The target is a transcription regulator TrmB N-terminal domain-containing protein.

Target sequence: MSDTPEMSDLLDAEDPRFQQVLSCVFGIKTHESRTYLTLLDHPGSTVAELADVLDRDRSNINRSLTTLIEKGLAERERRLLDSGGYIYQYTGTELPEAKSMLHDALDEWVERVHRSIDDYGEEAAS

Starting nanobody, numbered sequentially along the chain: QVQLQESGGGLVQAGGSLRLSCAASGNIDSINIMGWYRQAPGKERELVAGITSKGRAFYADSVKGRFTISRDNAKNTVYLQMNSLKPEDTAVYYCAVTLLPYAPLGRSNAYWGQGTQVTVSS

This is the structural model for those sequences.
């Protein structure tokens, strides 16, 4: 079973869920999309807090957050504690912006596919 | 290195309108998303509106229908038309821009302006 959905999975789905769309278009695993959606409900969460909510270990959550940050879906901020130490808090890209990013990414992919279709056979050496 | 200059803030009565502008300069060939955040006293900075380089606009629920964002790519300038202003809209408004490819609006990887005060009296 693939952890990263393919575009064909969306095309076969009668009613694709938003989480499936996120995973397919951003190219992230299903559990990473779930982590992003959970982070939207829990802005400013630590790795430990997300691990508890998602019932996953901290190392898995940390890897998911790293992927989300790489894809522009999350960000972390270091906060100075009164005790003098630091804690990292994570926020998700707000849903309106993420939806715009999704639409643009899909549009770009479609445009590339159209060009590939149009360009086939234009070379003299076909 | 992008420099941002906001303008258009001020004092207005409830129900009134203001138009904010933000001009970007410097290494502007890679600007992707332009937009606005605001911060009221004692509150965290929050998204207001953004617009992608392809012209796709997005809005926070609290301003949808009242605010309109637009951009002029030739001038690298983003505008925020704010209509039907409410006292709750009182805040410092910050222009923000991101660069391709991994930079959503409004975080540590964005460029920020200095802010312009908007005050809506009741």
């Amino acid at each position: 079973m693939s952890d990263t959905p393919e575009m064909s999975d969306l095309l076969d789905a009668e009613d694709p869920r938003f989480q499936q769309v996120l995973s397919c278009v951003f190219g992230i695993k299903t559990h990473e999309s779930r982590t992003y959606l959970t982070l939207l409900d829990h802005p400013g969460s630590t790795v430990a807090e997300l691990a508890d909510v998602l019932d996953r270990d901290r190392s898995n959550i940390n890897r998911s957050l790293t992927t989300l940050i790489e894809k522009g879906l999350a960000e972390r901020e270091r906060r100075l504690l009164d005790s003098g130490g630091y804690i990292y808090q994570y926020t998700g890209t707000e849903l309106p912006e993420a939806k715009s990013m999704l639409h643009d990414a899909l549009d770009e992919w479609v445009e590339r596919v159209h060009r590939s279709i149009d360009d086939y056979g234009e070379e003299a050496a076909s | 290195q992008v420099q941002l200059q906001e303008s258009g803030g001020g004092l207005v009565q409830a129900g009134g309108s203001l138009r904010l502008s933000c001009a970007a300069s410097g290494n502007i060939d890679s600007i992707n998303i332009m937009g606005w955040y605001r911060q009221a006293p004692g509150k965290e900075r929050e998204l207001v509106a953004g617009i992608t380089s392809k012209g796709r606009a997005f809005y926070a629920d609290s301003v949808k229908g009242r605010f309109t964002i637009s951009r002029d790519n030739a001038k690298n300038t983003v505008y925020l038309q704010m209509n039907s202003l409410k006292p709750e809209d009182t805040a410092v408004y910050y222009c923000a821009v991101t660069l391709l490819p991994y930079a959503p609006l409004g975080r540590s990887n964005a460029y920020w302006g200095q802010g312009t005060q908007v005050t809506v009296s009741s």

Every structure and binding outcome here comes from prediction, and none has been measured.

## Lysine at 56

The binder's Arg56, in CDR2, rests against the target's Ser100 and His103 and forms salt bridges with Asp104 and Asp107. Can R56K do the same job?

The replacement is computed to be unfavorable relative to its parent, the starting design, and the mutant cannot be placed reliably on the target. Lysine keeps the charge, but arginine's broad guanidinium group is probably better at spanning neighboring aspartates.

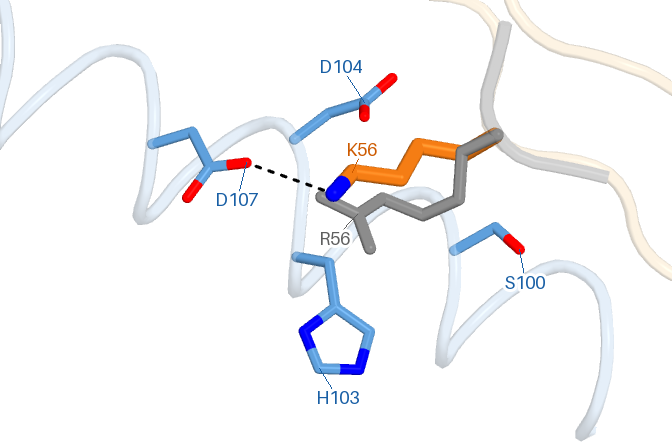
R56K beside the target's Ser100, His103, Asp104 and Asp107, with the old side chain gray, the new one orange and target residues blue. Here and below, any dashes link polar atoms that lie close in one sampled model; the discussion ignores those that don't recur across predictions.

## Glycine at 56

What if R56G removes that salt-bridging side chain altogether?

This too is computed to be unfavorable, with no dependable binding arrangement. Glycine offers neither charge nor contact surface, which suggests that the arginine helps anchor the binder to this acidic helix.

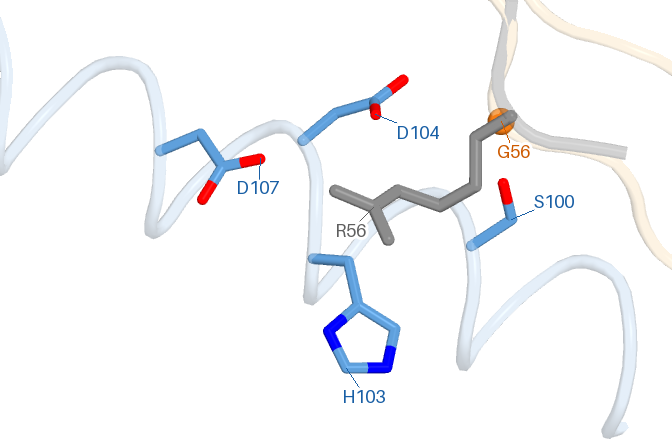
R56G with the target's Ser100, His103, Asp104 and Asp107.

## Isoleucine at 102

The binder's Tyr102, in CDR3, only grazes the target's Lys71 and Gly72. Does Y102I make a difference?

It does: the mutant is computed to be unfavorable, and its position is uncertain. Such light contacts do not explain the result, though a branched side chain might alter the loop's shape.

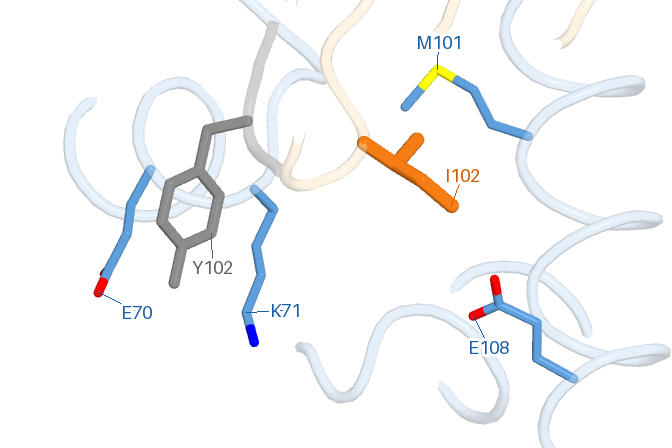
Y102I laid onto the parent's pose, near the target's Glu70, Lys71, Met101 and Glu108.

## Phenylalanines in CDR3

Y102F keeps the ring near the target's Lys71 and Gly72 but drops its hydroxyl. L105F enlarges the binder's Leu105, whose backbone hydrogen-bonds to the target's Glu97. How does the pair fare?

Together they are computed to be unfavorable, leaving no trustworthy model of the complex. The lost hydroxyl and the added bulk are both possible causes.

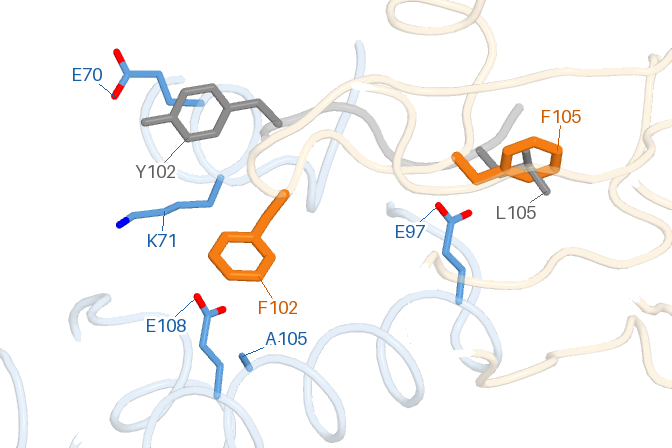
Y102F and L105F among the target's Glu70, Lys71, Glu97, Ala105 and Glu108.

## Aspartate at 58, tyrosine at 105

The binder's Phe58, in CDR2, lies against the target's Pro96, Glu97 and Ser100, while its Leu105 makes the backbone bond to Glu97. What follows from F58D with L105Y?

The combination is computed to be unfavorable and finds no convincing fit. Aspartate beside Glu97 may be repelled, and tyrosine may crowd the loop, but the effects cannot be separated.

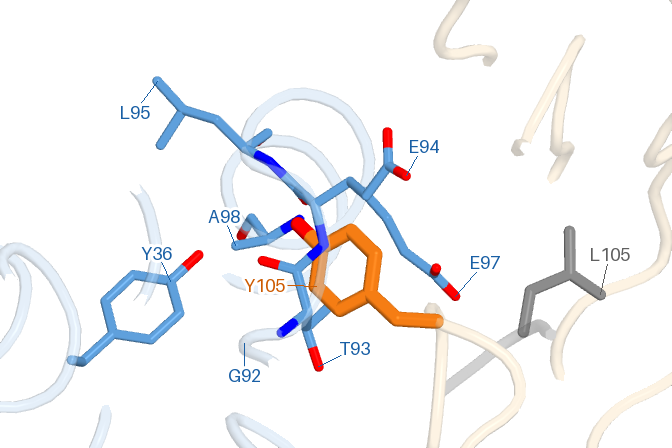
L105Y laid onto the parent's pose, with target residues including Tyr36, Glu94 and Glu97.

## Aspartate at 52, tyrosine at 54

In CDR2, the binder's Thr52 contacts and hydrogen-bonds to the target's Asp104, and its Lys54 skims Asp104, Asp107, Glu108 and Glu111. Do T52D and K54Y suit these surroundings?

This mutant is computed to be unfavorable, and how it would sit is unclear. Adding a negative charge while removing a positive one plausibly works against so acidic a surface, though neither replacement is tested alone.

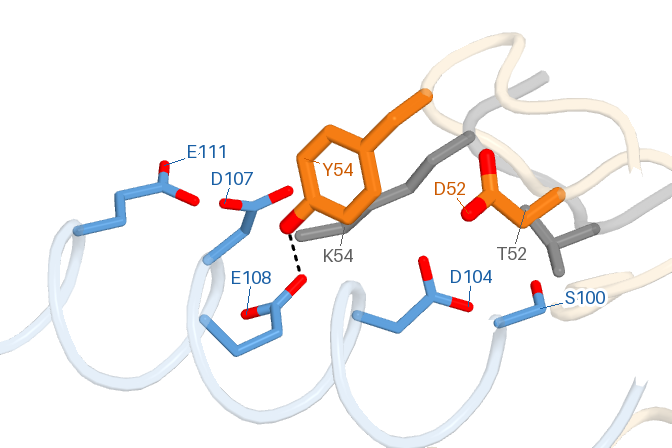
T52D and K54Y facing the target's Ser100, Asp104, Asp107, Glu108 and Glu111.

## Asparagine at 58

F58N swaps the ring covering the target's Pro96, Glu97 and Ser100 for an uncharged amide. Is that enough to hold the site?

On its own, F58N is computed to be unfavorable, with no reliable placement. Since no charge is introduced, the likely cost is the loss of a broad nonpolar face against the proline and its neighbors.

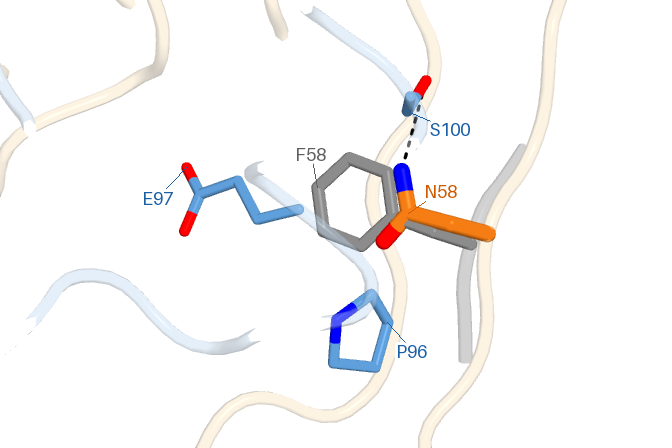
F58N beside the target's Pro96, Glu97 and Ser100.

## Isoleucine at 107

The binder's Arg107, in CDR3, leans on the target's Glu75 and hydrogen-bonds to Thr91. What does R107I do?

The replacement is computed to be roughly neutral, so the parent stays. Ile107 gives up those contacts but bonds to Glu75 through its backbone. That may compensate, since such a bond needs no particular side chain.

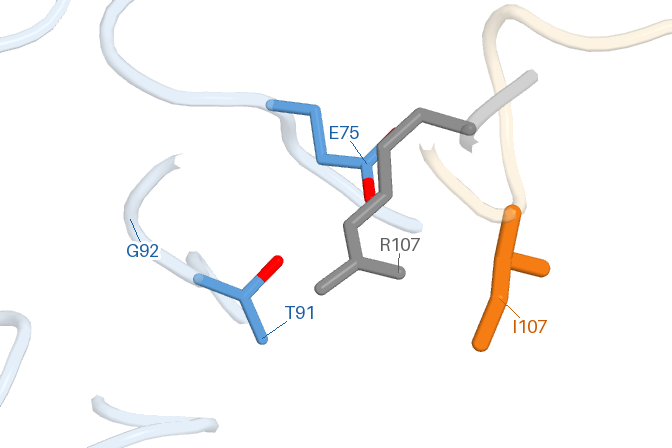
R107I near the target's Glu75, Thr91 and Gly92.

## Valine at 33

The binder's Ile33, in CDR1, presses against the target's Glu97. What happens when I33V trims it by a carbon?

The smaller residue is computed to be favorable, and this mutant becomes the parent. Val33 only brushes Glu97. A lighter contact does not itself explain the gain, but the extra room may let nearby loops settle.

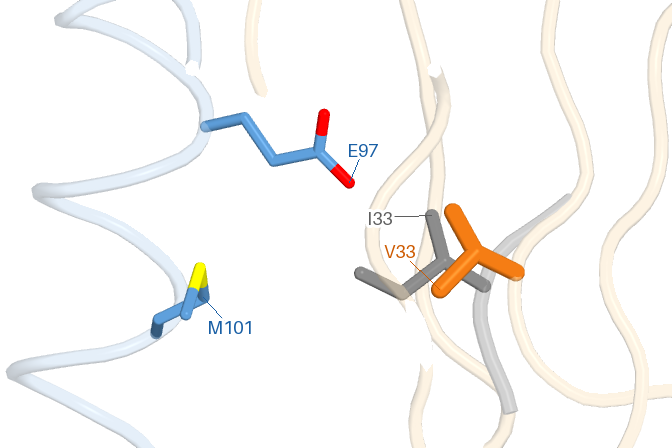
I33V with the target's Glu97 and Met101.

## Leucine at 58, threonine at 108

F58L puts an aliphatic side chain where the ring meets the target's Pro96, Glu97 and Ser100. S108T adds a methyl group to the binder's Ser108, in CDR3, which hydrogen-bonds to the target's Glu75 through backbone and side chain. Are these modest changes tolerated?

The pair is computed to be strongly unfavorable, and no credible pose emerges. Losing the ring is a reasonable suspect given F58N, although the threonine may contribute.

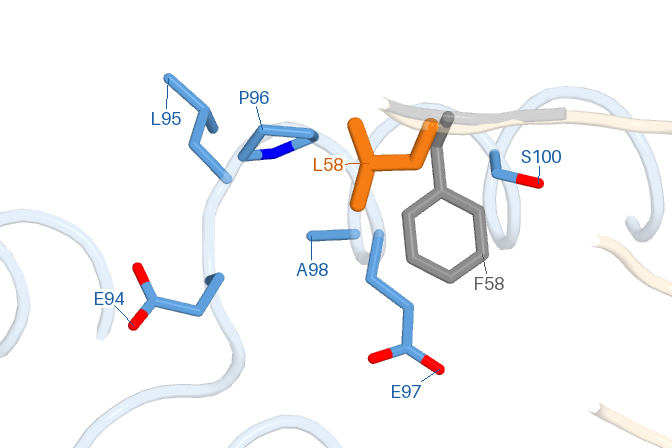
F58L laid onto the parent's pose, with target residues including Pro96, Glu97 and Ser100.

## Leucine at 52

In the current parent, the binder's Thr52 makes only glancing contact with the target's Ser100 and Asp104. How does T52L fare there?

It is computed to be favorable and is carried forward. Leu52 nestles against Ser100, probably filling space that threonine leaves open without bringing a negative charge toward Asp104. Elsewhere, the binder's Asn109 gains a hydrogen bond to the target's Glu75, while Ser108 loses its backbone bond to that residue.

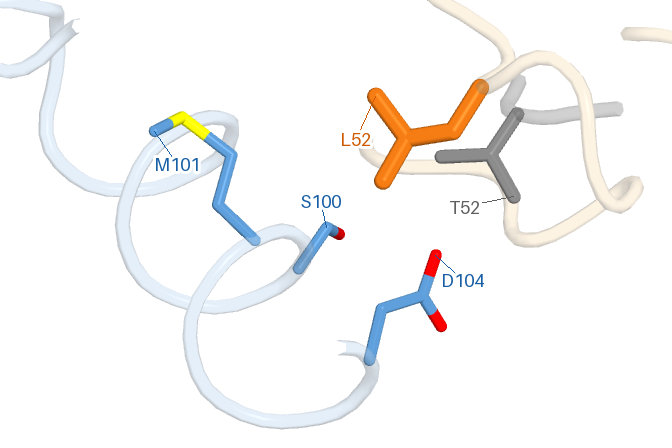
T52L beside the target's Ser100, Met101 and Asp104.

## Valine at 105

The binder's Leu105 now lies against the target's Glu97 as well as bonding to it through the backbone. Can the shorter side chain of L105V serve?

The change is computed to be strongly unfavorable. Val105 keeps the backbone bond but loses the packing. The binder's Asn109 also lets go of the target's Glu75, although its Arg107 regains a hydrogen bond to Thr91. Leucine's shape seems to help position the rest of CDR3.

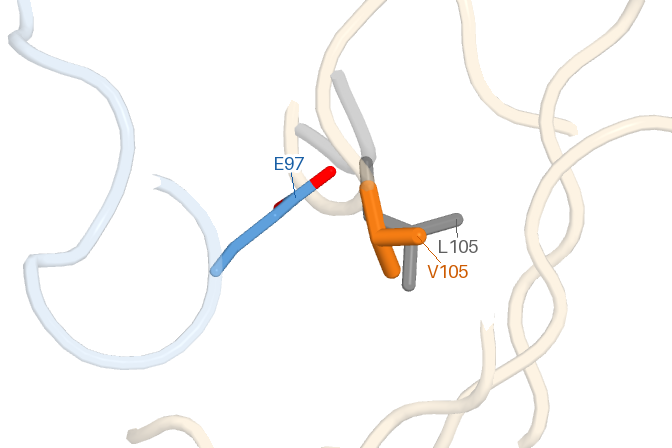
L105V next to the target's Glu97.

## Glycine at 100, valine at 108

The binder's Leu100, in CDR3, has no lasting contact with the target, and its Ser108 hydrogen-bonds to the target's Glu75. What comes of L100G with S108V?

Computed to be favorable, this mutant becomes the parent with both replacements. Gly100 makes no steady contact either, while Val108 sits against Glu75 and Glu77 and forms a backbone bond to Glu75. The binder's Arg107 gains a salt bridge to Glu77, and Asn109 a backbone bond to Glu75.

Valine favors an extended backbone, which could suit this target strand, and glycine may free the loop to reach it. Neither can be credited alone.

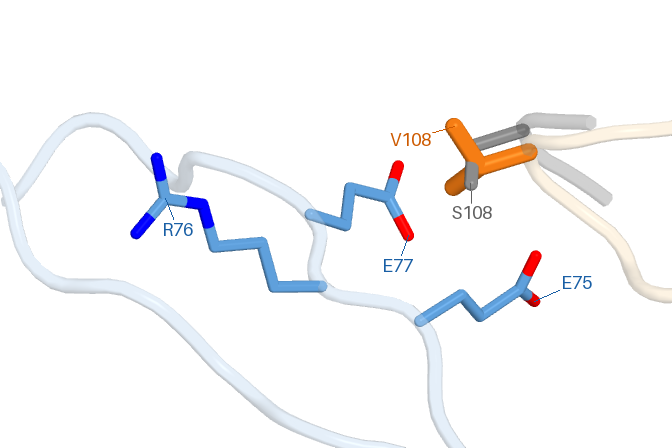
S108V along the target's Glu75, Arg76 and Glu77.

## Histidine at 58, lysine at 107

F58H offers the target's Pro96, Glu97 and Ser100 a smaller, more polar ring. R107K shortens the binder residue that now has a backbone bond to the target's Glu75 and a salt bridge to Glu77. Is keeping a ring and a charge sufficient?

The pair is computed to be strongly unfavorable, and the binder's placement becomes doubtful. Histidine may cover the patch poorly, in line with the other Phe58 mutants, but lysine could also weaken the salt bridge.

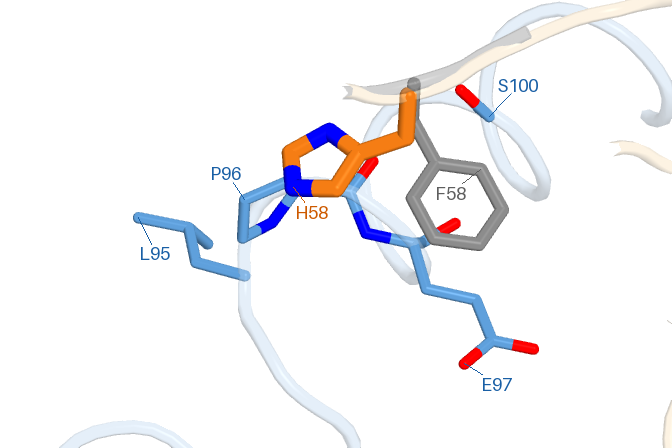
F58H laid onto the parent's pose, by the target's Leu95, Pro96, Glu97 and Ser100.

## Tyrosine at 56, isoleucine at 108

The binder's Arg56 lies along the target's Ser100, His103 and Asp104, with salt bridges to Asp104 and Asp107. Its Val108 rests on Glu75 and Glu77, with a backbone bond to Glu75. What do R56Y and V108I bring?

The result is computed to be strongly unfavorable. Tyr56 touches His103, Asp104 and Asp107 but cannot form salt bridges. Ile108 keeps valine's contacts and adds the target's Arg76, and the binder's Tyr102 settles against Lys71.

However, the binder loses Leu105's packing against Glu97, Arg107's salt bridge to Glu77 and Asn109's backbone bond to Glu75. The added surface apparently cannot repay these losses, whichever replacement drives them.

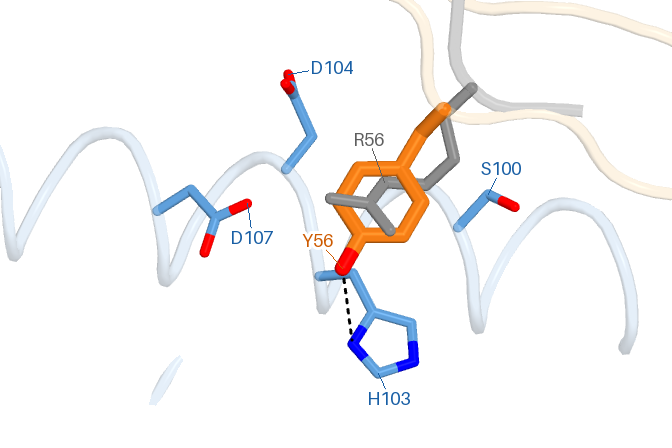
R56Y with the target's Ser100, His103, Asp104 and Asp107.

## Lysine at 56 in the current parent

The binder's Arg56 still pairs with the target's Asp104 and Asp107, but the parent has changed since R56K was first tried. Does the answer change too?

Here the replacement is computed to be strongly unfavorable. Lys56 remains against Ser100, His103 and Asp104, yet the salt bridges are gone. This supports the inference that arginine's reach and geometry matter along with its charge.

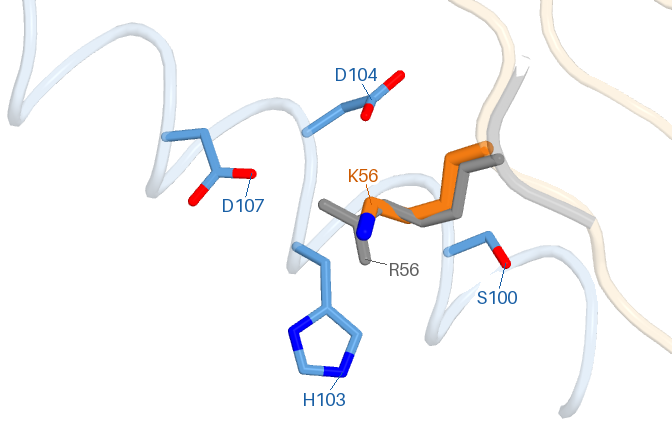
R56K among the target's Ser100, His103, Asp104 and Asp107.

## Arginine at 103

The binder's Ala103, in CDR3, has no consistent contact with the target. What does A103R do against this acidic protein?

Its effect is computed to be about neutral, and it is not kept. Arg103 finds no steady partner either, so the charge is probably too far from the target to matter.

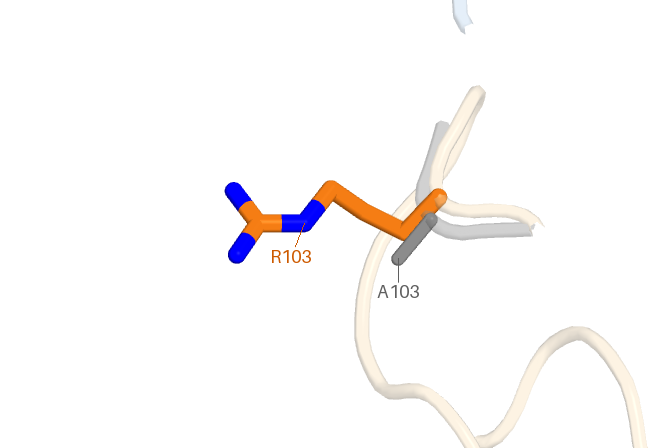
A103R, with no target residue close enough to be drawn.

## Phenylalanine at 105

The binder's Leu105 both touches the target's Glu97 and bonds to it through the backbone. How does L105F fare by itself?

The larger side chain is computed to be unfavorable. Phe105 retains the backbone bond but not the packing. The binder's Arg107 and Asn109 lose their backbone bonds to Glu75, and the salt bridge to Glu77 disappears. With valine also faring poorly, this position seems to need leucine's particular shape.

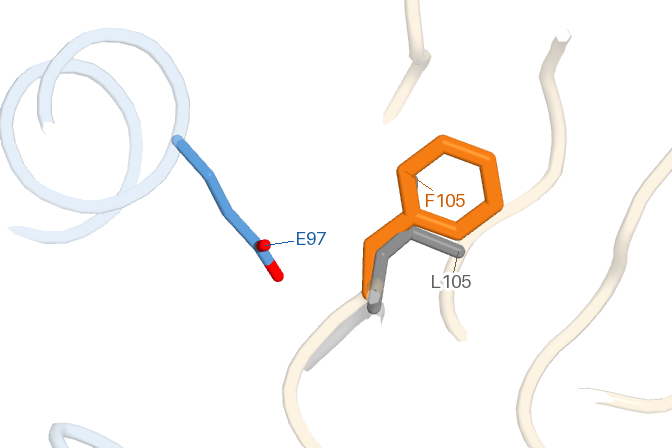
L105F next to the target's Glu97.

## What the target wants

The best design carries I33V, T52L, L100G and S108V. It is computed to be much more favorable than the start, though its predicted interface is only moderately confident.

Final sequence: QVQLQESGGGLVQAGGSLRLSCAASGNIDSINVMGWYRQAPGKERELVAGILSKGRAFYADSVKGRFTISRDNAKNTVYLQMNSLKPEDTAVYYCAVTLGPYAPLGRVNAYWGQGTQVTVSS

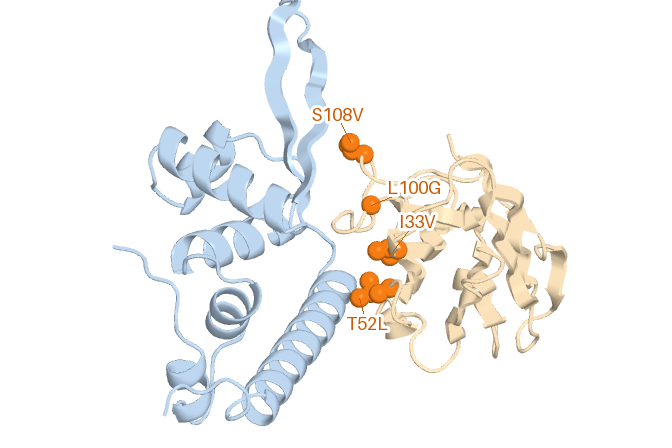
The whole final complex, with the target pale blue, the binder pale orange and side chains that differ from the start as orange spheres.

Along the target's helix, the predictions favor the binder's Arg56 for salt bridges to Asp104 and Asp107, Phe58 as a flat nonpolar cover for Pro96, Glu97 and Ser100, and Leu52 against Ser100. Near Glu97 they prefer valine to isoleucine at binder position 33, and leucine at 105. The binder's Leu47 and Pro104, never varied, add contacts around the target's Glu94 and Thr93, respectively.

At the target's strand, they favor backbone bonds from binder positions 107 to 109 to Glu75, with Arg107 reaching Glu77. This arrangement appears with Val108 and Gly100 together.

The predictions argue against replacing the binder's Arg56 or Phe58, resizing Leu105, or putting isoleucine at 102. More tentatively, they discourage acidic side chains facing this acidic surface. Positive charge appears useful where it can reach a partner with the right geometry.